Side-chain replacements in a minibinder against a bacterial GNAT family N-acetyltransferase

The target is a bacterial GNAT family N-acetyltransferase, with this sequence: MHPLAPEVAAAFWTRSLAAADAGERVVLGAMEDGQVVATVTMHLDCPPNQPHRGEIAKMMTRVSRRGRGIARALMLEAERIAVERGRTLLTLDTGTDDGAGALYERLGFVRAGVIPDYALKPHGGLQGTTIYWKRLSAP

The starting binder is: SKKEKYKKPMKEMLKSFTKEDKHILKDLIKQFIEDGFLPKPPTAKELKKLVQDLYELREEAIENGDYNDDDDDDEDDEDFDEFFEEILKNLN

Predicted structure:
Amino acid sequence: MHPLAPEVAAAFWTRSLAAADAGERVVLGAMEDGQVVATVTMHLDCPPNQPHRGEIAKMMTRVSRRGRGIARALMLEAERIAVERGRTLLTLDTGTDDGAGALYERLGFVRAGVIPDYALKPHGGLQGTTIYWKRLSAP
Amino acid sequence: SKKEKYKKPMKEMLKSFTKEDKHILKDLIKQFIEDGFLPKPPTAKELKKLVQDLYELREEAIENGDYNDDDDDDEDDEDFDEFFEEILKNLN
Repeated sequence: MHPLAPEVAAAFWTRSLAAADAGERVVLGAMEDGQVVATVTMHLDCPPNQPHRGEIAKMMTRVSRRGRGIARALMLEAERIAVERGRTLLTLDTGTDDGAGALYERLGFVRAGVIPDYALKPHGGLQGTTIYWKRLSAP
Repeated sequence: SKKEKYKKPMKEMLKSFTKEDKHILKDLIKQFIEDGFLPKPPTAKELKKLVQDLYELREEAIENGDYNDDDDDDEDDEDFDEFFEEILKNLN
């Protein structure tokens, strides 16, 4: 089957979840056939001198559902909410060896650098974390 | 085979959740009820399935190196416990 264009795939995934809002986080989820197949959390409680920043964490997509634009749809919705909440910068980090760097780069995130020996790998040894950022445009 | 690898009693799965995991679960339950994906109250089977889904997402992410655990693992979340117990009392 030929993969759908990213814009079409993103339109297919319109489900989102917002946190009960103390303004500290937003949780988004995607559901298919009664199963939660992906989620992402956006933290909005950055330090007081960073009221313009949000941080993406816990981006998780079922391995069996990857390559279908689900993660892209969640990230695009997170970006929309971030703009709505007055955020002009998103940041995140992901494992250098086994993380989702390629996904974030396709979404327009820019690689800032690597912190070496940041985390244990699932099967042993250490890896760095790669830091990404994206400036957000007003509507 | 993924079902067998991750199949566990709901209580055991919940014990592995961090405070942030519990917040995610709480938010998903509330939003899915509000959006009509779950009844109010949900059935016991539906609730366990949601817990199972989140547990599997988390375990897959850990295996793939996509999970960053940076929250307060040792802290009980009394708000979540109270929320979840209320749900359990009202199951269909």

All structures and changes in binding described here are predictions rather than measurements.

The first design applies D35W, E56D, R58I and I62M to the starting binder, which serves as the template. Of the old residues, only E56 makes a firm contact, a salt bridge to target R62. The modelled interface deteriorates. W35 and I58 reach target A18 and M60, but D56 only grazes R62, and binder E20 and I24 lose their contacts with target H43 and V27. These losses may outweigh the added nonpolar contact.

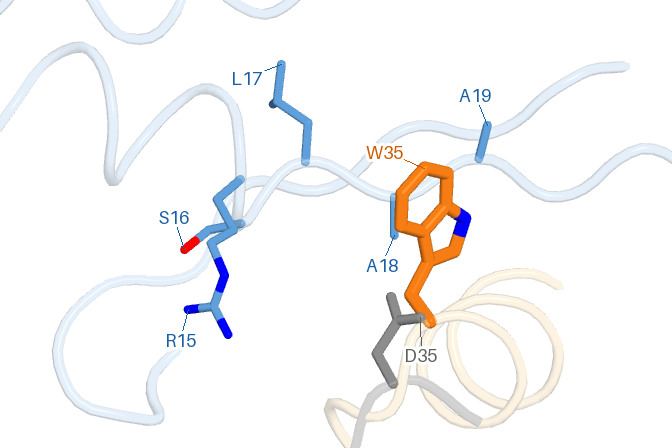
D35W near target S16, L17 and A18, with the old side chain gray, the new one orange and target residues blue. The close-ups each come from a single predicted structure, whose polar contacts are dashed; the text follows the consensus of the predictions, so the two can differ.

Next come E20W, E60D, N64D and Y67L. E20 hydrogen-bonds to target H43, E60 pairs with target R62, N64 sits at the fringe, and Y67 rests against target K58 and M60. By the model, this design is less likely to bind. W20 turns to target R25, D60 loses its salt bridge and L67 loses M60. New salt bridges from binder D64 and D53 apparently do not compensate.

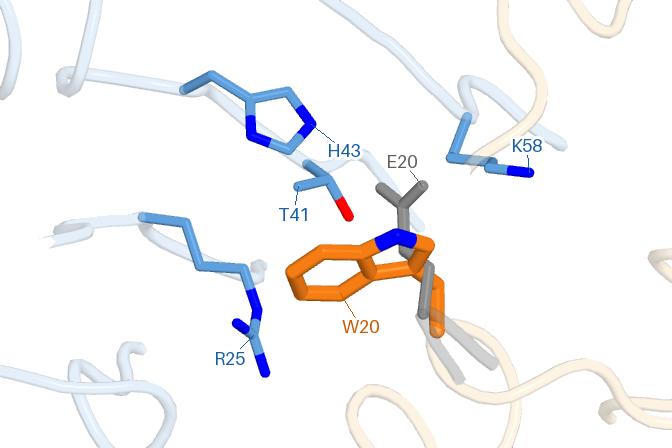
E20W beside target R25, H43 and K58.

Another design combines I24H, L57W, E60Q and N64K. I24 touches target V27, while L57 nestles among target V36, V37, A38, M60, T61 and R62, with binder E60 and N64 nearby. The modelled interface deteriorates sharply, leaving no reliable placement for the binder. Tryptophan may be too bulky for the leucine's site, though any of the replacements could contribute.

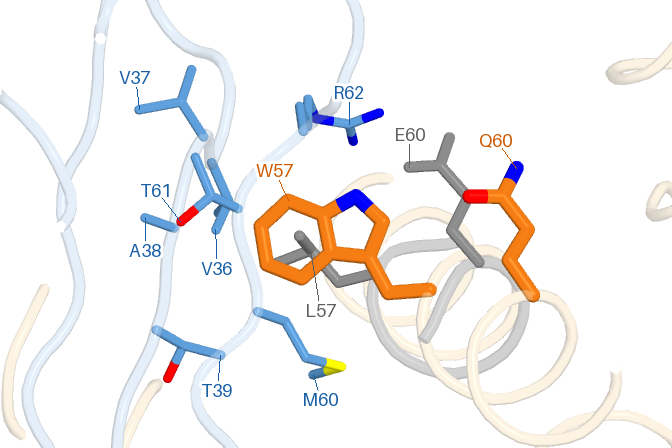
L57W and E60Q by target V36, M60 and R62.

L38M and N68S alter two loop residues: L38 has no lasting target contact, and N68 brushes target K58 and D93. The modelled interface holds steady, so the template stays. The S68 backbone hydrogen-bonds to K58, and binder L28, Q31 and F32 pick up target W13, without evident benefit.

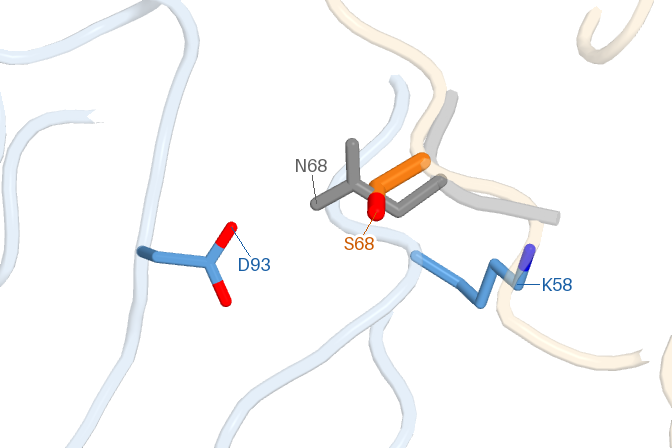
N68S near target K58 and D93.

The next replacements are F32L, D53Q and D69F. F32 lies against target M31 and V36, D53 hydrogen-bonds to the V36 backbone, and D69 skims target K58. The design is about as likely to bind, by the model, and is not kept. L32 makes only light contact and F69 none, but Q53 preserves the hydrogen bond, suggesting that this position needs no charge.

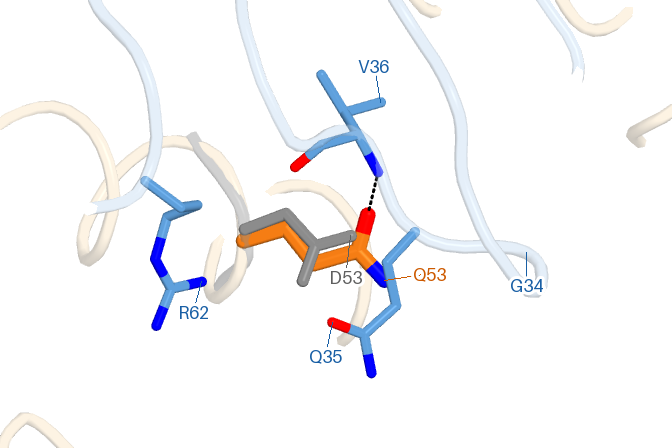
D53Q beside target Q35 and V36.

E20W returns with D35Q and G65V. E20 contacts target H43 and K58, D35 has no partner, and G65 lies lightly against target D98 and P122. The model finds binding much less likely and cannot place the binder with confidence. Besides removing the glutamate's hydrogen bond, the design puts branched valine into a loop that may need glycine's flexibility.

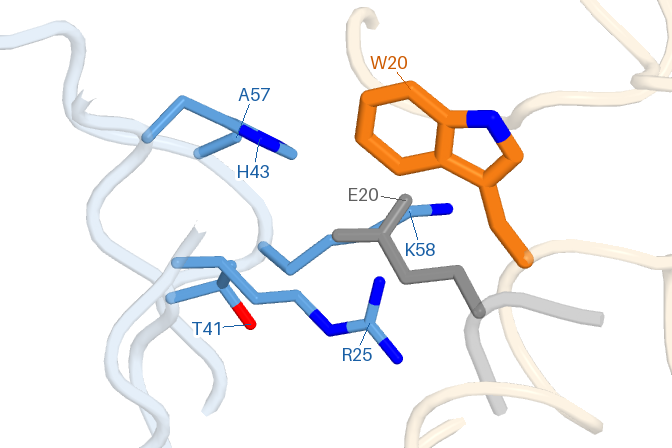
E20W among target R25, T41, H43 and K58.

N68S is then paired with D79E, replacing a residue that brushes target K58 and one away from the interface. The modelled interface is essentially unchanged, as is the template. S68 again bonds to K58 through its backbone, while E79 touches nothing on the target.

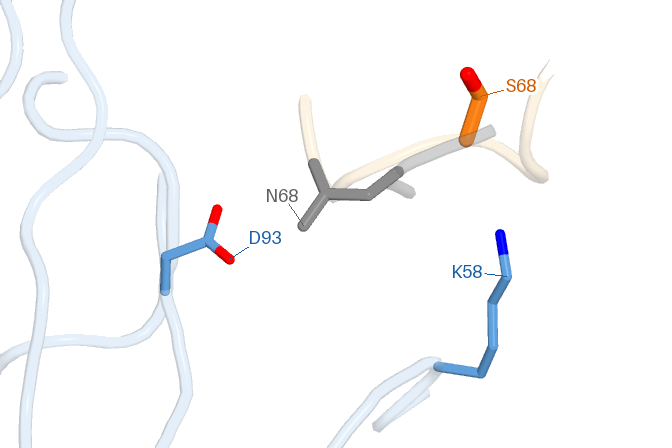
N68S with target K58 and D93.

K49Y and N68H replace a lysine bonded to the target G34 backbone and that same loop asparagine. By the model, binding is neither more nor less likely, and neither replacement is kept. Y49 loses contact and H68 only skims the surface, while binder D53 and E63 gain polar contacts with target R62 and H123. Both replaced positions seem permissive.

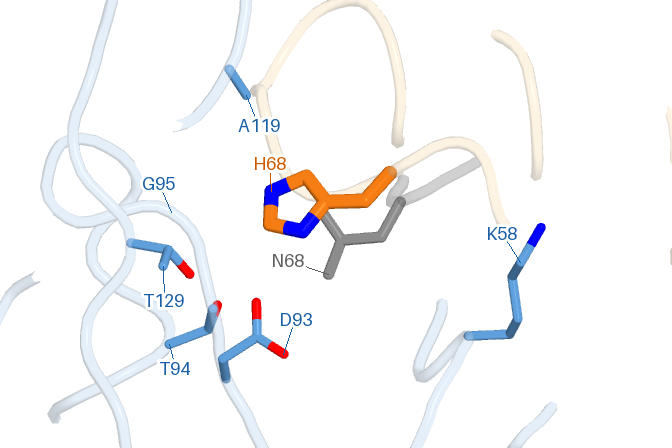
N68H near target K58, D93 and T94.

In E20K with F32L, the old glutamate contacts target H43 and K58, and the phenylalanine covers target M31 and V36. The modelled interface deteriorates. L32 moves to target W13, and K20 loses the H43 bond and hardly reaches K58. Since F32L was tolerated earlier, the likelier cause is a positive charge placed beside the target's lysine.

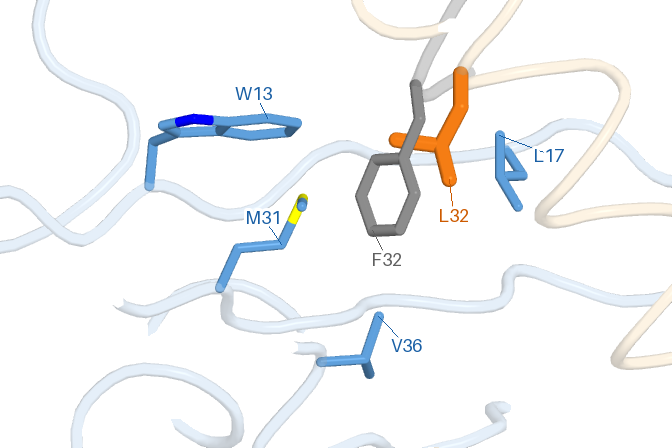
F32L near target W13, M31 and V36.

I24H, D53T and E56M replace residues that contact target V27, V36 and R62, respectively. This design is far less likely to bind, by the model, with no dependable bound arrangement. Both designs containing I24H end this way, hinting that polar histidine suits the valine poorly, although neither tests it alone.

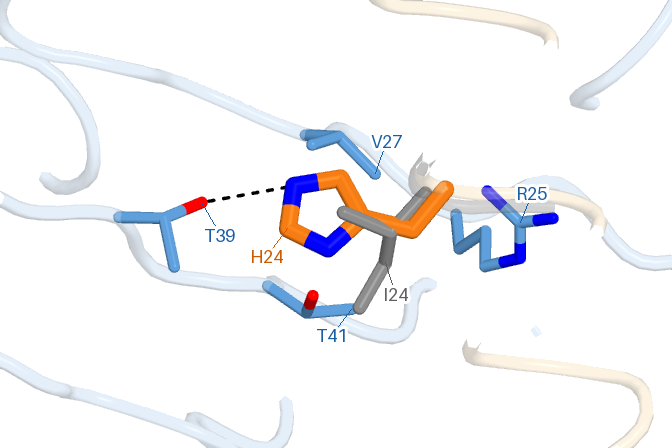
I24H beside target R25, V27 and T39.

The following design carries T18S, D66E and Y67E. T18 has no steady partner, D66 forms a salt bridge with target R66, and Y67 leans on target K58 and M60. The modelled interface improves, and this becomes the template. S18 grazes K58, E66 retains its bridge, and E67 keeps both of the tyrosine's contacts while adding a salt bridge to K58. That extra charge pair is a plausible explanation, though it is not isolated.

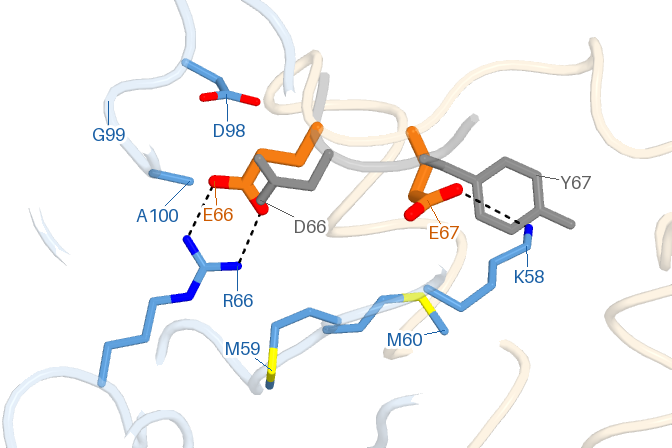
Y67E and D66E by target K58, M60 and R66.

On this template come D35E, L57E and R58T. D35 is free of the target, R58 brushes target M60, and L57 fills the patch around target V37, A38 and M60. Binding becomes much less likely by the model, which finds no trustworthy placement. Burying a carboxylate in that largely nonpolar site would probably be costly.

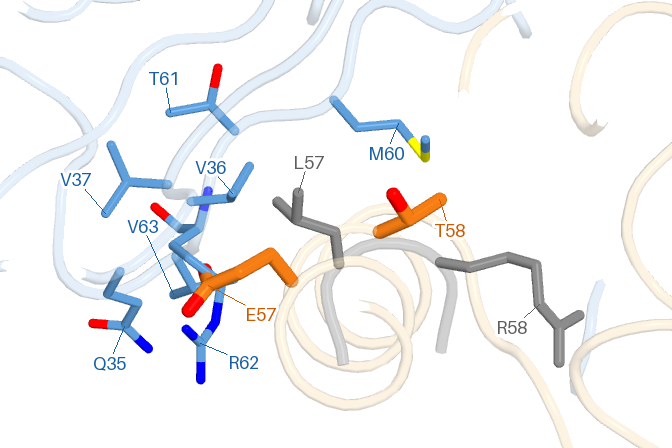
L57E and R58T, laid onto the template's pose, near target V37, M60 and R62.

K30A, E60D and G65A follow. K30 has no target partner, E60 contacts target R62 and V63, and the G65 backbone hydrogen-bonds to target Q127. The modelled interface deteriorates badly. D60 again misses the R62 salt bridge, A65 loses Q127, and binder E66 and E67 both lose their salt bridges. Aspartate seems too short, and alanine may reshape the loop carrying those acids.

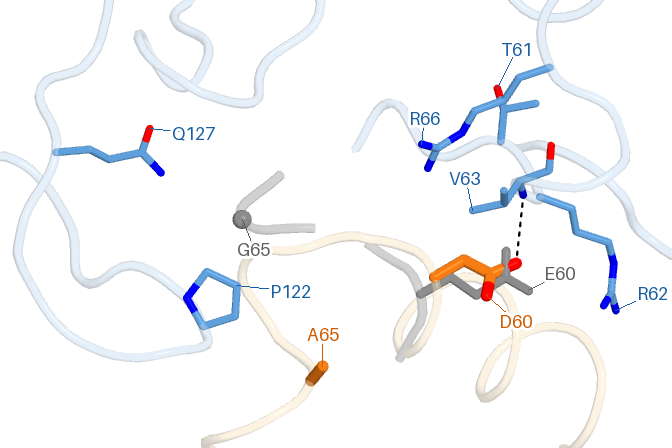
E60D and G65A near target R62, V63 and Q127.

With L28N, D35E and F37L, the old L28 touches target V27, F37 touches target T14 and M31, and D35 has no partner. By the model, the design is far less likely to bind. N28 and L37 retain only glancing contacts, and binder D27 and E60 slip off target V27 and V63. Weaker hydrophobic packing is a likely reason.

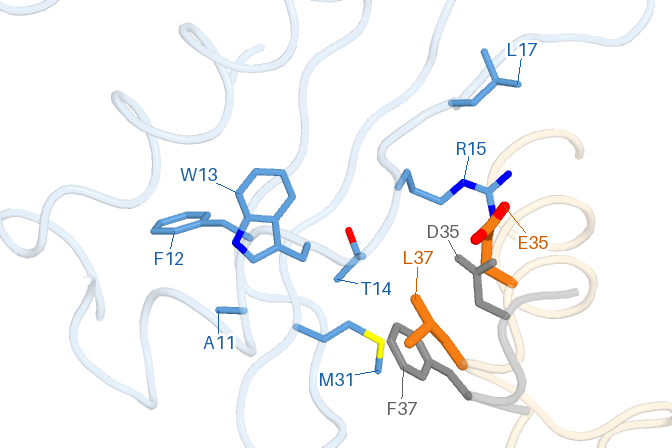
F37L and D35E near target T14, R15 and M31.

F32M, F37I, K49Q and N68S replace the two phenylalanines against target M31, plus residues that graze target Q35 and A119. This design is more likely to bind, by the model, and becomes the template. M32 and I37 both keep M31, while Q49 and S68 contribute little contact. Aromatic rings appear unnecessary here, but the contacts do not explain the gain.

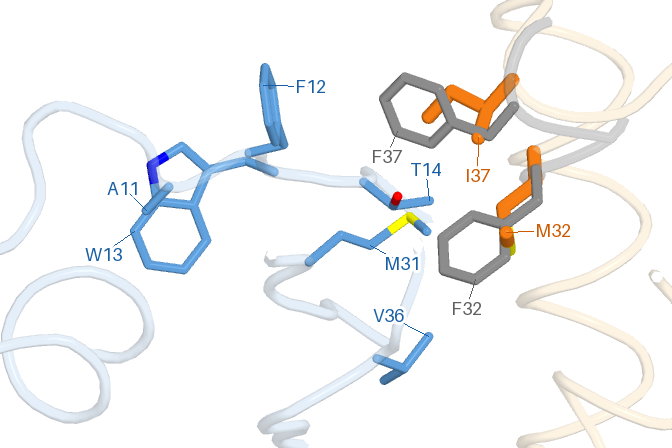
F37I and F32M around target T14, M31 and V36.

Next are E56Q, L57F and I62E. E56 pairs with target R62, L57 occupies its site between target V36 and M60, and I62 just reaches target P122. The modelled interface deteriorates severely, and the binder's position becomes uncertain. As with tryptophan, an aromatic ring may not fit at 57, although the accompanying replacements prevent firm attribution.

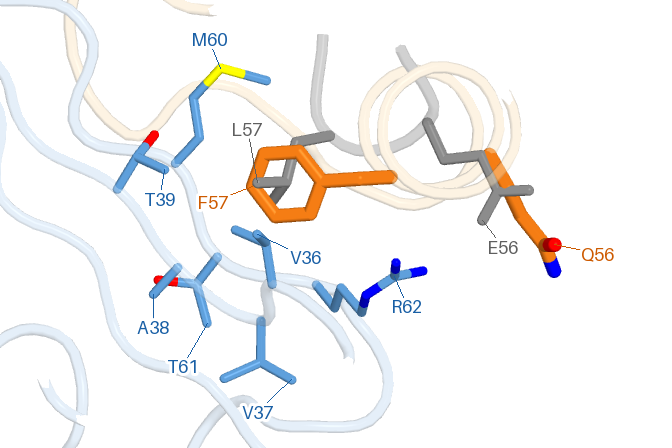
L57F and E56Q by target V36, M60 and R62.

Q52S and D79E change two residues with no steady target contact. The modelled interface improves, giving a new template. Neither new residue touches the target, and binder E56 even loses its salt bridge to target R62, so contacts offer no explanation. D79E made no difference in an earlier pairing, which tentatively points to Q52S.

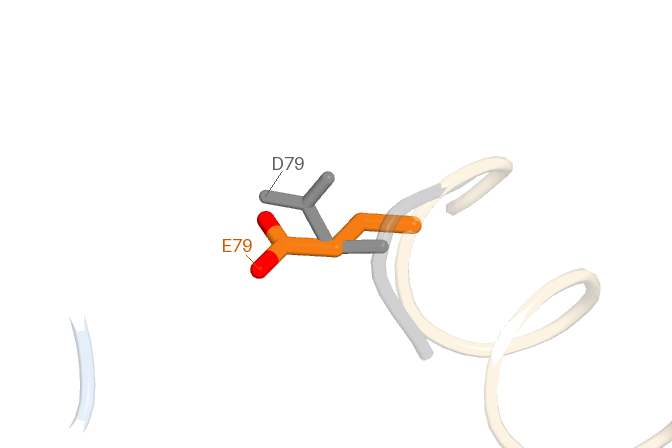
D79E, with no target residue close enough to be drawn.

L28H, Q31Y, D53Y and E60Y then replace a leucine against target V27 and three residues bonded to the backbones of target R15, V36 and V63. The design is much less likely to bind, by the model, and has no credible docked position. So many rings may crowd the interface while displacing its hydrogen bonds.

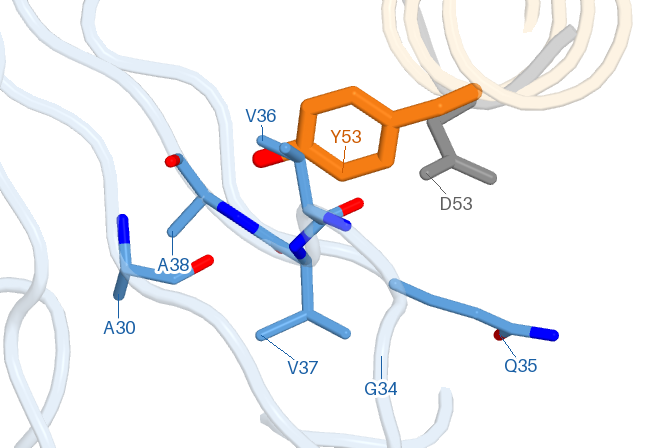
D53Y, laid onto the template's pose, near target Q35, V36 and V37.

S18D and N64Y alter residues that lightly touch target K58 and V63, respectively. The modelled interface deteriorates. D18 forms a salt bridge with K58 and Y64 settles against V63, but the binder shifts, and its E66 and E67 lose their salt bridges. The new contacts seem to come at the expense of existing ones.

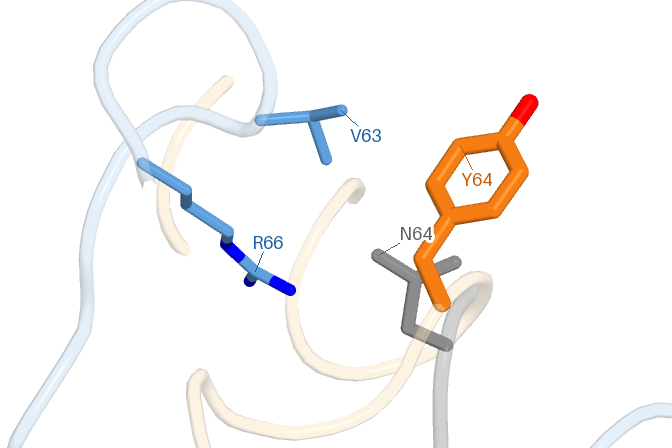
N64Y beside target V63 and R66.

The best design is the template carrying T18S, F32M, F37I, K49Q, Q52S, D66E, Y67E, N68S and D79E. It has a confidently modelled interface and is far more likely to bind than the start, by the model. Its sequence is: SKKEKYKKPMKEMLKSFSKEDKHILKDLIKQMIEDGILPKPPTAKELKQLVSDLYELREEAIENGEESDDDDDDEDDEEFDEFFEEILKNLN

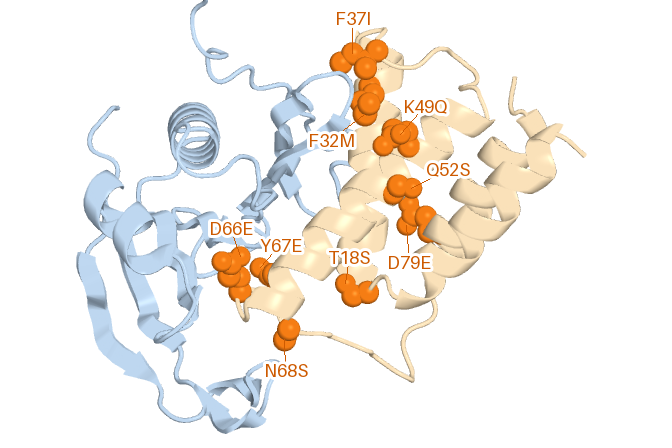
The final complex, with the target pale blue, the binder pale orange and side chains that differ from the start as orange spheres.

The predictions favor a binder with compact nonpolar contacts: leucine at 57 between target V36 and M60, I24 and L28 against target V27, and M32 and I37 against target M31. Around these, they favor glutamates at binder positions 20, 60, 66 and 67, facing target H43, R62, R66 and K58, respectively. Position 53 suits aspartate or glutamine, either of which can hydrogen-bond to the target V36 backbone, and position 65 appears to prefer glycine.

Most of this evidence comes from combined replacements. With that caveat, the predictions argue against aromatic or charged residues at binder position 57, polar ones at 24 and 28, tryptophan or lysine at 20, a shorter acid at 60, and added contacts that pull the 66–67 loop away from its salt bridges.